Biochemist: The surface our nanobody covers takes in the end of a helix, the loop after it, neighbouring strands and the N-terminus of a GYD domain-containing protein from Alphaproteobacteria.

The target sequence is: MQFYLCQGNYTQDAIKNLVAHPEDRSKAVAKMCEDLGGKLHHFFMSFGEHDFTVVIELPDDDAAAALAMGTSAVGHVSGFKTTKLITPQQAVAAMTRGAKVQASLKPPKGK

The starting binder is: EVQLVESGGGVVQPGGSLRLSCVASRISISDSGMAWYRQTPGNQRDWLATITSSGTTFYADSVKGRFTVSRDNAKNTVYLQMNSLRPEDTALYYCRDLDNDYWGQGTLVTVSS

The two are predicted to dock like this:
């Protein structure tokens, strides 16, 4: 299972509807994650560049792409961004591989 | 208390097959996504397969075409059919209730010549 950070904004019409008919959007997001074989970990409304900030767990990048495309296609969300997250253990493994990359790099030749 | 109990592990030759079972007690899995993981010593648990409450399945690339996840909600059980087993499939296998974040104790699979 893979972790993703999802952020985006509600369209003007979506915000009007939510103000007129307030609802907990985390239930809909949890359902979408379940339908894609995953889990909602955290849902927050955020104030700033993005209207929502969400941490999810999905089986693979194909599931993450499907969520991004389906969400964008509905038209109530704009600027949907997906950031792939890695666990600290995955990060350590990447650092180890990075040391091999660093060791194999040749500096540009000087003058 | 809620329990997930894996069974069906054992010793099998390369190319062989095993069917793992995960039986839930004191919780219904009919509305939960269920997943299988495996772990080798000193490593994190690796995700293998997920089956949604509606029966849609997802697989890690390493097991696609060899492993099949299924569920029988009437028996409160999820299965992992493992075919074409390889020595690298040797691990402790866990099931997980995704919605409630419960884990089983694991069942050992050893693939050796």
């Amino acid at each position: 299972m893979q972790f993703y950070l999802c952020q985006g904004n509600y369209t003007q019409d979506a915000i009007k509807n939510l103000v007129a008919h307030p609802e907990d959007r985390s239930k809909a997001v949890a359902k979408m994650c379940e339908d894609l074989g995953g889990k909602l970990h955290h849902f927050f409304m955020s104030f700033g560049e993005h209207d929502f900030t969400v941490v999810i767990e999905l089986p693979d990048d194909d599931a993450a792409a499907a969520l991004a495309m389906g969400t964008s296609a509905v038209g109530h969300v704009s600027g949907f961004k997906t950031t792939k997250l890695i666990t600290p253990q995955q990060a350590v493994a990447a650092m180890t591989r990075g040391a091999k990359v660093q060791a194999s790099l040749k500096p540009p030749k000087g003058k | 208390e809620v329990q997930l109990v894996e069974s069906g592990g054992g010793v099998v030759q390369p190319g062989g097959s095993l069917r793992l079972s995960c039986v839930a007690s004191r919780i219904s899995i009919s509305d939960s996504g269920m997943a299988w993981y495996r772990q080798t010593p000193g490593n994190q648990r690796d995700w293998l397969a997920t089956i949604t409450s509606s029966g849609t399945t997802f697989y890690a690339d390493s097991v696609k075409g060899r492993f099949t996840v299924s569920r029988d909600n009437a028996k409160n059980t999820v299965y992992l059919q493992m075919n074409s087993l390889r020595p690298e499939d040797t691990a402790l296998y866990y099931c997980r209730d995704l919605d409630n974040d419960y884990w089983g104790q694991g069942t050992l699979v050893t693939v050796s010549s």

How do they meet?

Structural biologist: Every structure and outcome here is a computed prediction, untested by experiment. Numbering runs sequentially along each chain, without an antibody scheme.

The binder's framework Trp47 rests against target Met1 and Pro59, and its Gln44 against target Gln89. In CDR2, Thr50 meets target Gly37, while Phe58 covers target Leu36, Gly37 and Pro59. In CDR3, Leu98 touches target Met1 and makes a backbone hydrogen bond to target Lys39. Binder Arg96 and Asp101 form salt bridges with target Glu57 and Lys39, respectively. Like charges also meet: binder Arg96 lies near target Lys39, and binder Asp99 near target Glu34.

Biochemist: Each step makes a replacement in the working design, the best binder so far. Does Phe58→His send binding up, down or leave it flat?

Structural biologist: Down, by prediction. Phenylalanine lies across target Leu36, Gly37 and Pro59, whereas the histidine variant cannot be placed reliably. A smaller, more polar ring probably suits that nonpolar patch less well.

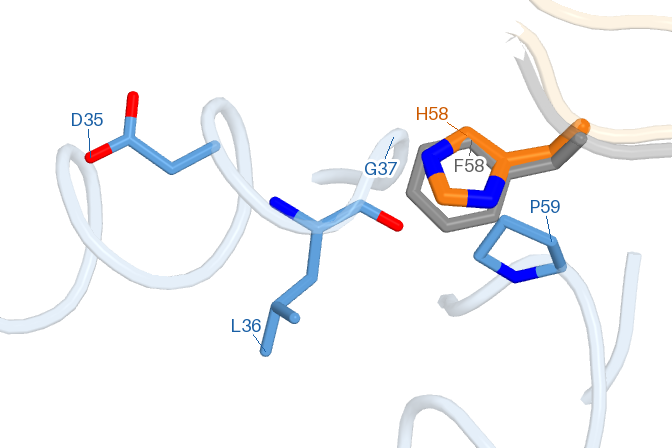
Phe58→His beside target Leu36, Gly37 and Pro59, with the old side chain gray, the new one orange and target residues blue. Each close-up shows one of several predicted models, with close polar atoms joined by dashes; the text follows the consensus of the predictions, so the two can differ.

Biochemist: Is Gly33→Arg, in CDR1, an upgrade or a downgrade?

Structural biologist: A predicted downgrade. The glycine has no consistent target contact, and with arginine the docking becomes uncertain. There may be little room for a long, charged side chain, or the binder's loop may need glycine's flexibility.

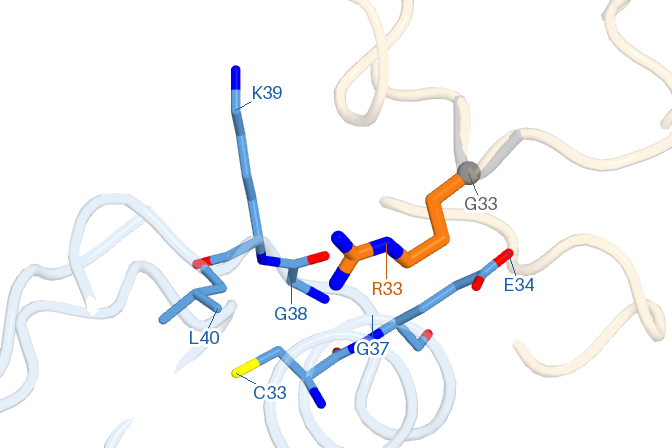
Gly33→Arg, overlaid on the working design's pose, near target Glu34, Gly37 and Lys39.

Biochemist: Is Phe58→Asn worth pursuing?

Structural biologist: No, it is predicted to bind worse. No dependable arrangement emerges to replace the ring's contacts with target Leu36, Gly37 and Pro59. As with histidine, I suspect the cost lies in giving up a broad hydrophobic face.

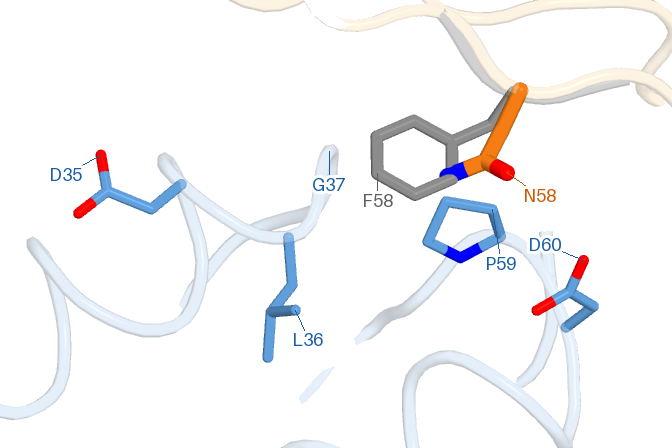
Phe58→Asn with target Leu36, Gly37, Pro59 and Asp60.

Biochemist: Would you expect Phe58→Tyr to destabilise the complex?

Structural biologist: No, its predicted stability stays about the same. Tyrosine covers the same three target residues as phenylalanine. That suggests the six-membered aromatic ring does the work and the hydroxyl adds little. The working design keeps Phe58.

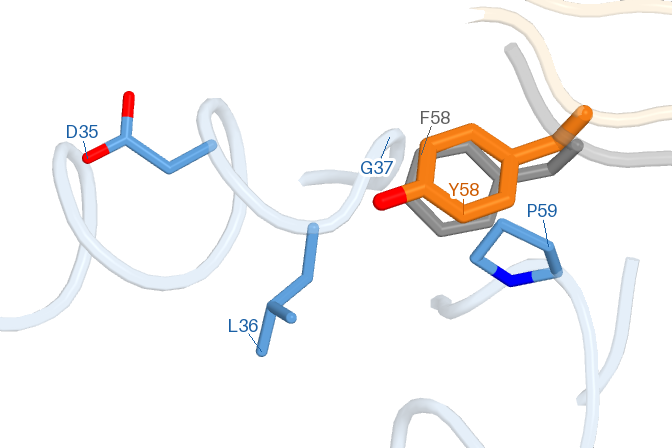
Phe58→Tyr with target Asp35, Leu36, Gly37 and Pro59.

Biochemist: Would Ser53→Thr, in CDR2, make it bind any differently?

Structural biologist: Essentially no differently, as modelled. Neither residue makes a lasting contact with the target. Threonine keeps the hydroxyl and adds a methyl group that apparently has nothing to engage, so Ser53 stays.

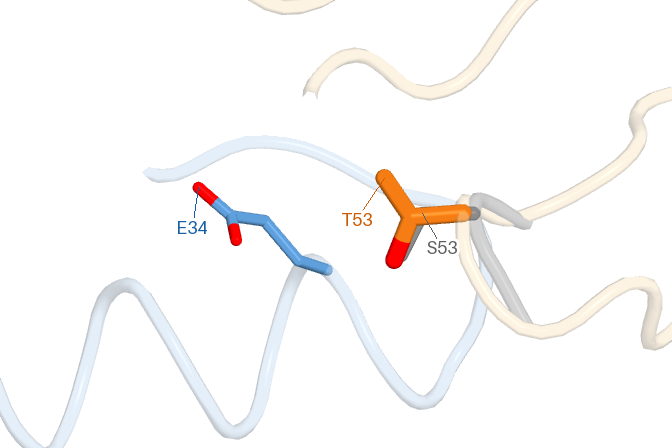
Ser53→Thr shown with target Glu34.

Biochemist: What does Gly33→Lys do to binding?

Structural biologist: It weakens predicted binding. Glycine has no regular contact to lose, yet the lysine variant has no well-defined position on the target. Both long, positive replacements do poorly here, though they cannot tell us whether size, charge or backbone shape is responsible.

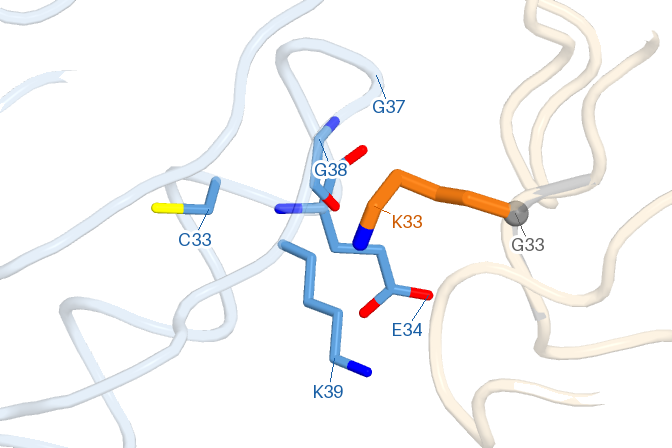
Gly33→Lys, overlaid on the working design's pose, near target Glu34, Gly37 and Lys39.

Biochemist: Up, down or flat for Thr50→Leu?

Structural biologist: Computed binding goes down. Threonine sits against target Gly37, and with leucine the fit is unresolved. Because glycine has no side chain, the binder can approach the target backbone closely there, and leucine's extra reach may crowd it.

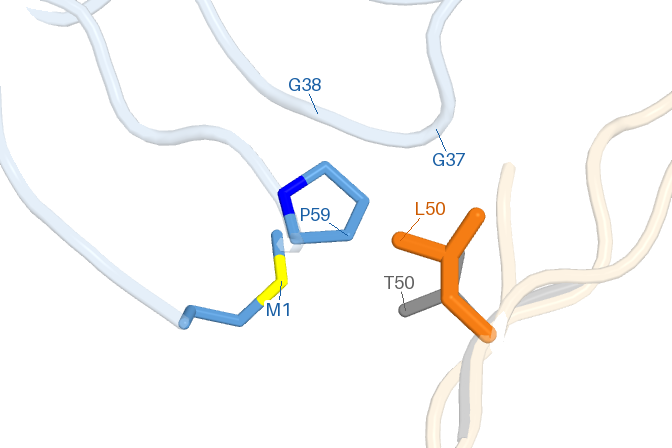
Thr50→Leu, superimposed on the working design's pose, with target Met1, Gly37 and Pro59.

Biochemist: Would you call Thr52→Asn, in CDR2, an upgrade or a downgrade?

Structural biologist: Neither; the prediction is a sideways move. Threonine only grazes target Glu34, Asp35 and Gly37. Asparagine rests against that Glu34 and hydrogen-bonds to its backbone. Elsewhere, binder Tyr37 gains contact with target Met1, but binder Phe58 loses target Pro59. The gains and the loss may cancel, which is why a new hydrogen bond must be judged with the whole interface. Thr52 stays.

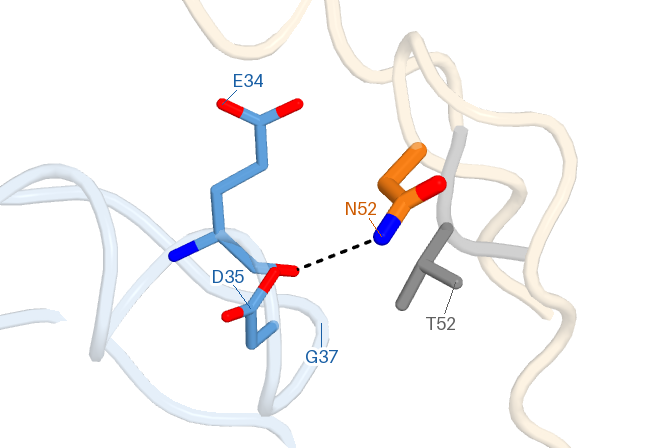
Thr52→Asn beside target Glu34, Asp35 and Gly37.

Biochemist: Is there a case for pursuing Ser53→Gly?

Structural biologist: No, it is expected to bind worse. Serine has no persistent partner on the target and the variant's placement is uncertain, so contacts do not explain this. Since threonine is tolerated, perhaps glycine leaves CDR2 too flexible.

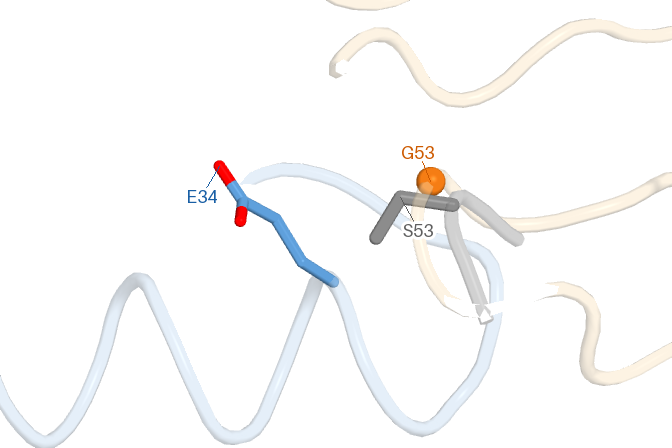
Ser53→Gly shown with target Glu34.

Biochemist: Would Thr50→Arg destabilise the complex?

Structural biologist: Yes, the modelled complex is likely destabilised. Threonine's contact with target Gly37 gives way to no clear binding arrangement. Arginine and leucine differ greatly in chemistry, but both are longer than threonine, which points to limited space. We still have the starting design.

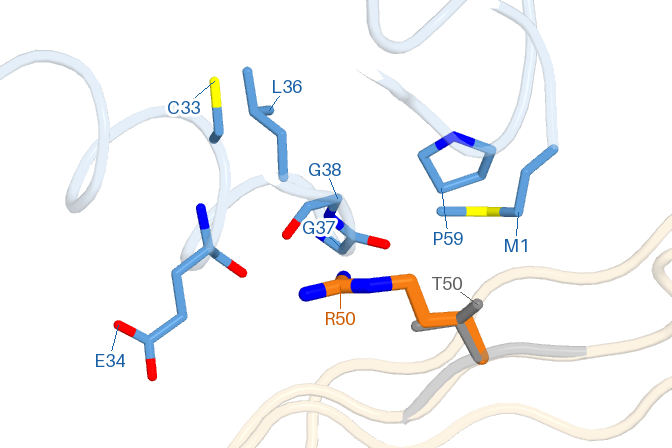
Thr50→Arg, overlaid on the working design's pose, with target Met1, Glu34, Gly37 and Pro59.

Biochemist: Would Leu98→Met bind any differently from the working design?

Structural biologist: Yes, more strongly, according to the prediction. The backbone hydrogen bond to target Lys39 remains, while the packing shifts from target Met1 to Gly38. Methionine is still hydrophobic but is unbranched and flexible, so it may follow the target's glycine loop more closely. Met98 is carried forward.

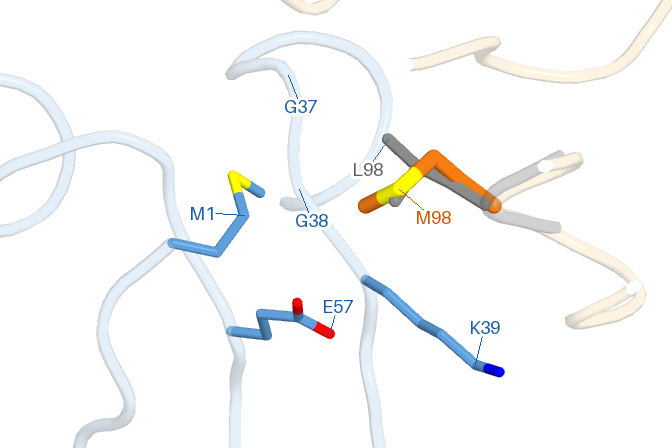
Leu98→Met among target Met1, Gly38 and Lys39.

Biochemist: With Met98 in place, what does Thr52→Tyr do?

Structural biologist: It greatly weakens predicted binding. Threonine just brushes target Glu34, Asp35 and Gly37, and the tyrosine variant finds no convincing seat. As the compact asparagine is tolerated, the likely trouble is a bulky ring at the end of the target helix. We keep Thr52.

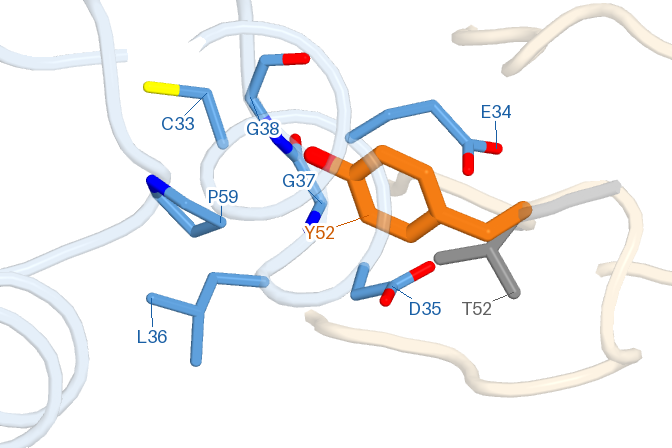
Thr52→Tyr, superimposed on the working design's pose, near target Glu34, Asp35 and Gly37.

Biochemist: Is binding up, down or flat with Thr50→Val?

Structural biologist: Up, in the prediction. Both residues lie against target Gly37, so the contacts alone do not show why. Valine has nearly threonine's shape, with a methyl in place of the hydroxyl. It plausibly fills the same small space without the cost of burying a polar group. Val50 joins Met98 in the working design.

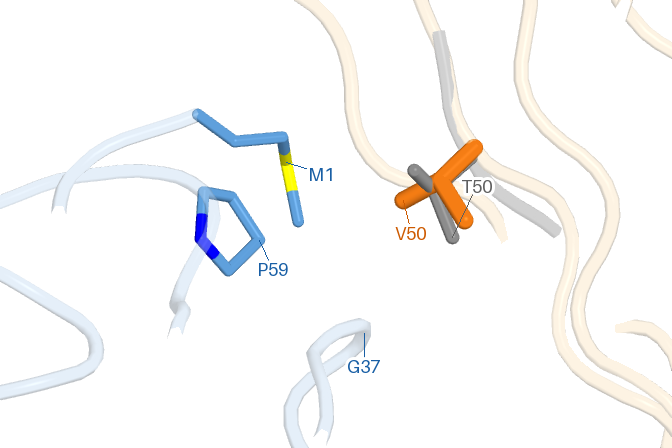
Thr50→Val beside target Met1, Gly37 and Pro59.

Biochemist: Upgrade or downgrade for Asp101→Tyr, in CDR3?

Structural biologist: A large predicted downgrade. Aspartate forms a salt bridge with target Lys39, which neutral tyrosine cannot make, and the variant's docking is unreliable. Lost charge and added bulk could both matter, and this step does not separate them. Asp101 stays.

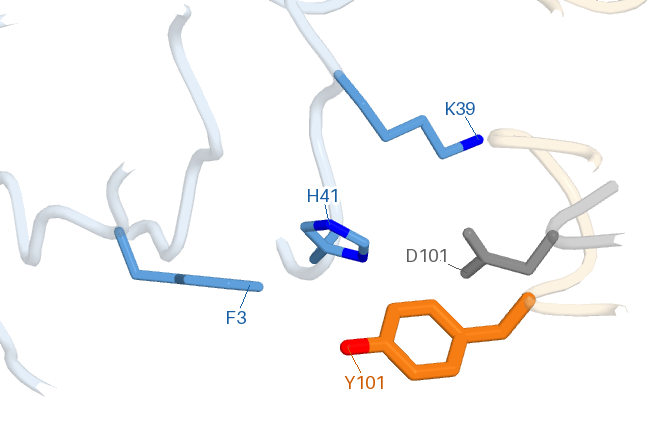
Asp101→Tyr with target Phe3, Lys39 and His41.

Biochemist: Is Asp99→Lys worth pursuing?

Structural biologist: Yes, it is predicted to bind better. Aspartate puts a negative charge near target Glu34, and lysine presumably relieves that repulsion, although no salt bridge appears between them. Lys99 makes a backbone hydrogen bond to target Lys39, and binder Val50 and Met98 both gain contact with target Met1.

Binder Asp101 meanwhile loses its salt bridge to target Lys39. That pair therefore seems dispensable in this setting, and its loss may not fully explain the previous step. Lys99 is carried forward.

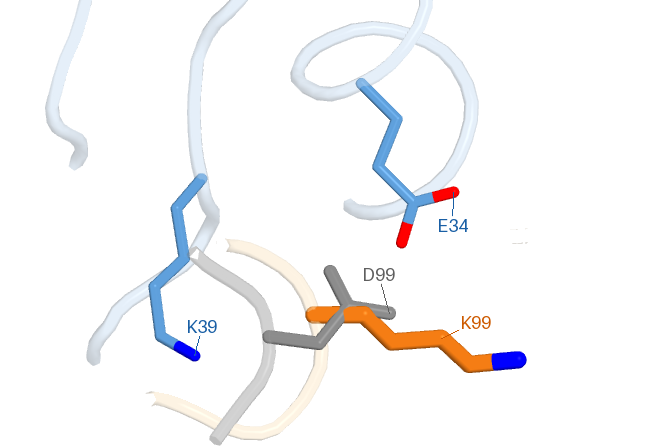
Asp99→Lys near target Glu34 and Lys39.

Biochemist: On that background, would you expect Phe58→Leu to destabilise the complex?

Structural biologist: Yes, the computed complex is likely less stable. Phenylalanine sits firmly on target Leu36, Gly37 and Pro59, while leucine only skims them. Hydrophobicity alone seems insufficient without the ring's reach and flat face. Phe58 stays.

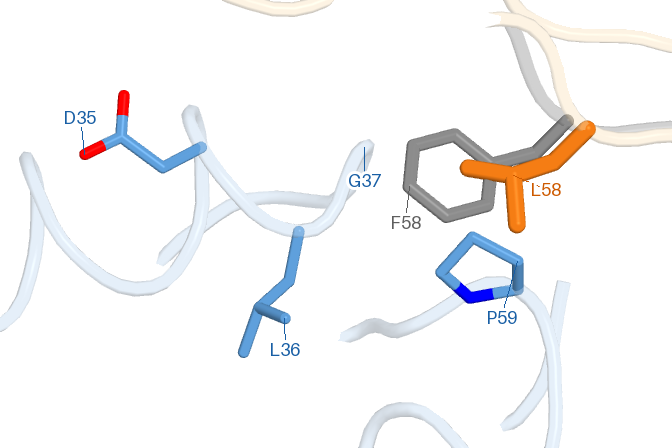
Phe58→Leu beside target Leu36, Gly37 and Pro59.

Biochemist: Would Val50→Tyr make the design bind any differently?

Structural biologist: Yes, far more weakly, by prediction. Valine nestles against target Met1 and Gly37, whereas the tyrosine variant has no trustworthy placement. Together with leucine and arginine, this suggests a space too tight for large side chains. Val50 stays.

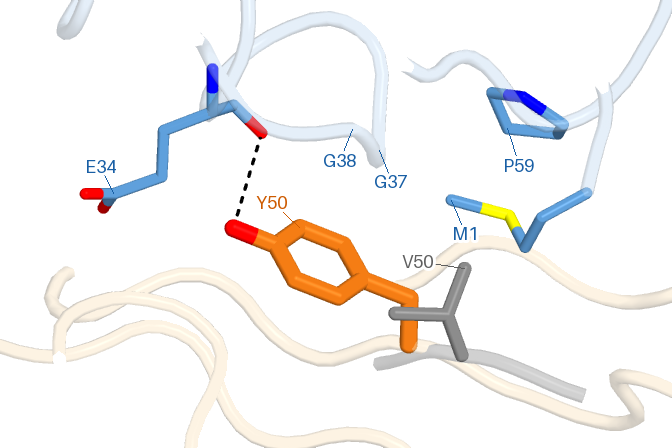
Val50→Tyr with target Met1, Gly37, Gly38 and Pro59.

Biochemist: Which design comes out best overall?

Structural biologist: The one carrying Thr50→Val + Leu98→Met + Asp99→Lys. It is predicted to bind far better than the start, with moderate confidence in the modelled interface.

Its sequence is: EVQLVESGGGVVQPGGSLRLSCVASRISISDSGMAWYRQTPGNQRDWLAVITSSGTTFYADSVKGRFTVSRDNAKNTVYLQMNSLRPEDTALYYCRDMKNDYWGQGTLVTVSS

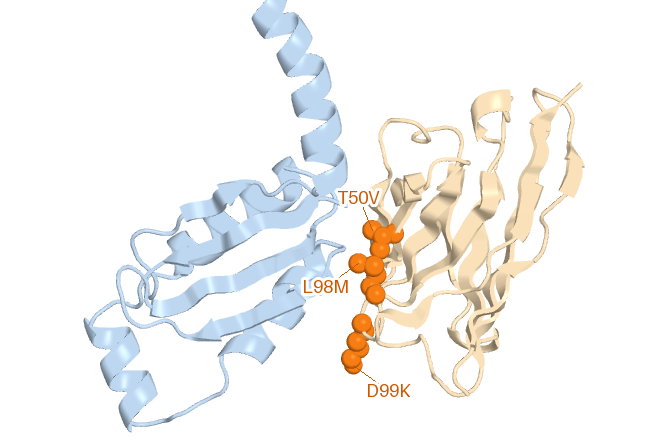
The whole final complex, with the target pale blue, the binder pale orange, and binder Val50, Met98 and Lys99 as orange spheres.

Biochemist: So what does this target want from a binder?

Structural biologist: The predictions favor close, nonpolar cover over target Met1, Leu36, Gly37, Gly38 and Pro59. On the binder, that means a six-membered aromatic ring at 58, a small hydrophobic valine at 50 and a flexible methionine at 98, alongside Trp47.

Polar contacts border that patch. Binder Met98 and Lys99 make backbone hydrogen bonds to target Lys39, and lysine is favored over aspartate at 99, near target Glu34. Target Glu57 takes a salt bridge from binder Arg96 and a hydrogen bond from the binder's framework Tyr37. Those two and Trp47 are never replaced, so their importance is inferred from contacts alone.

The predictions disfavor larger side chains at binder position 50, tyrosine at 52 or 101, and histidine, asparagine or leucine at 58. They also favor keeping Gly33 over a long, positive residue and Ser53 over glycine, even though neither holds a steady contact with the target.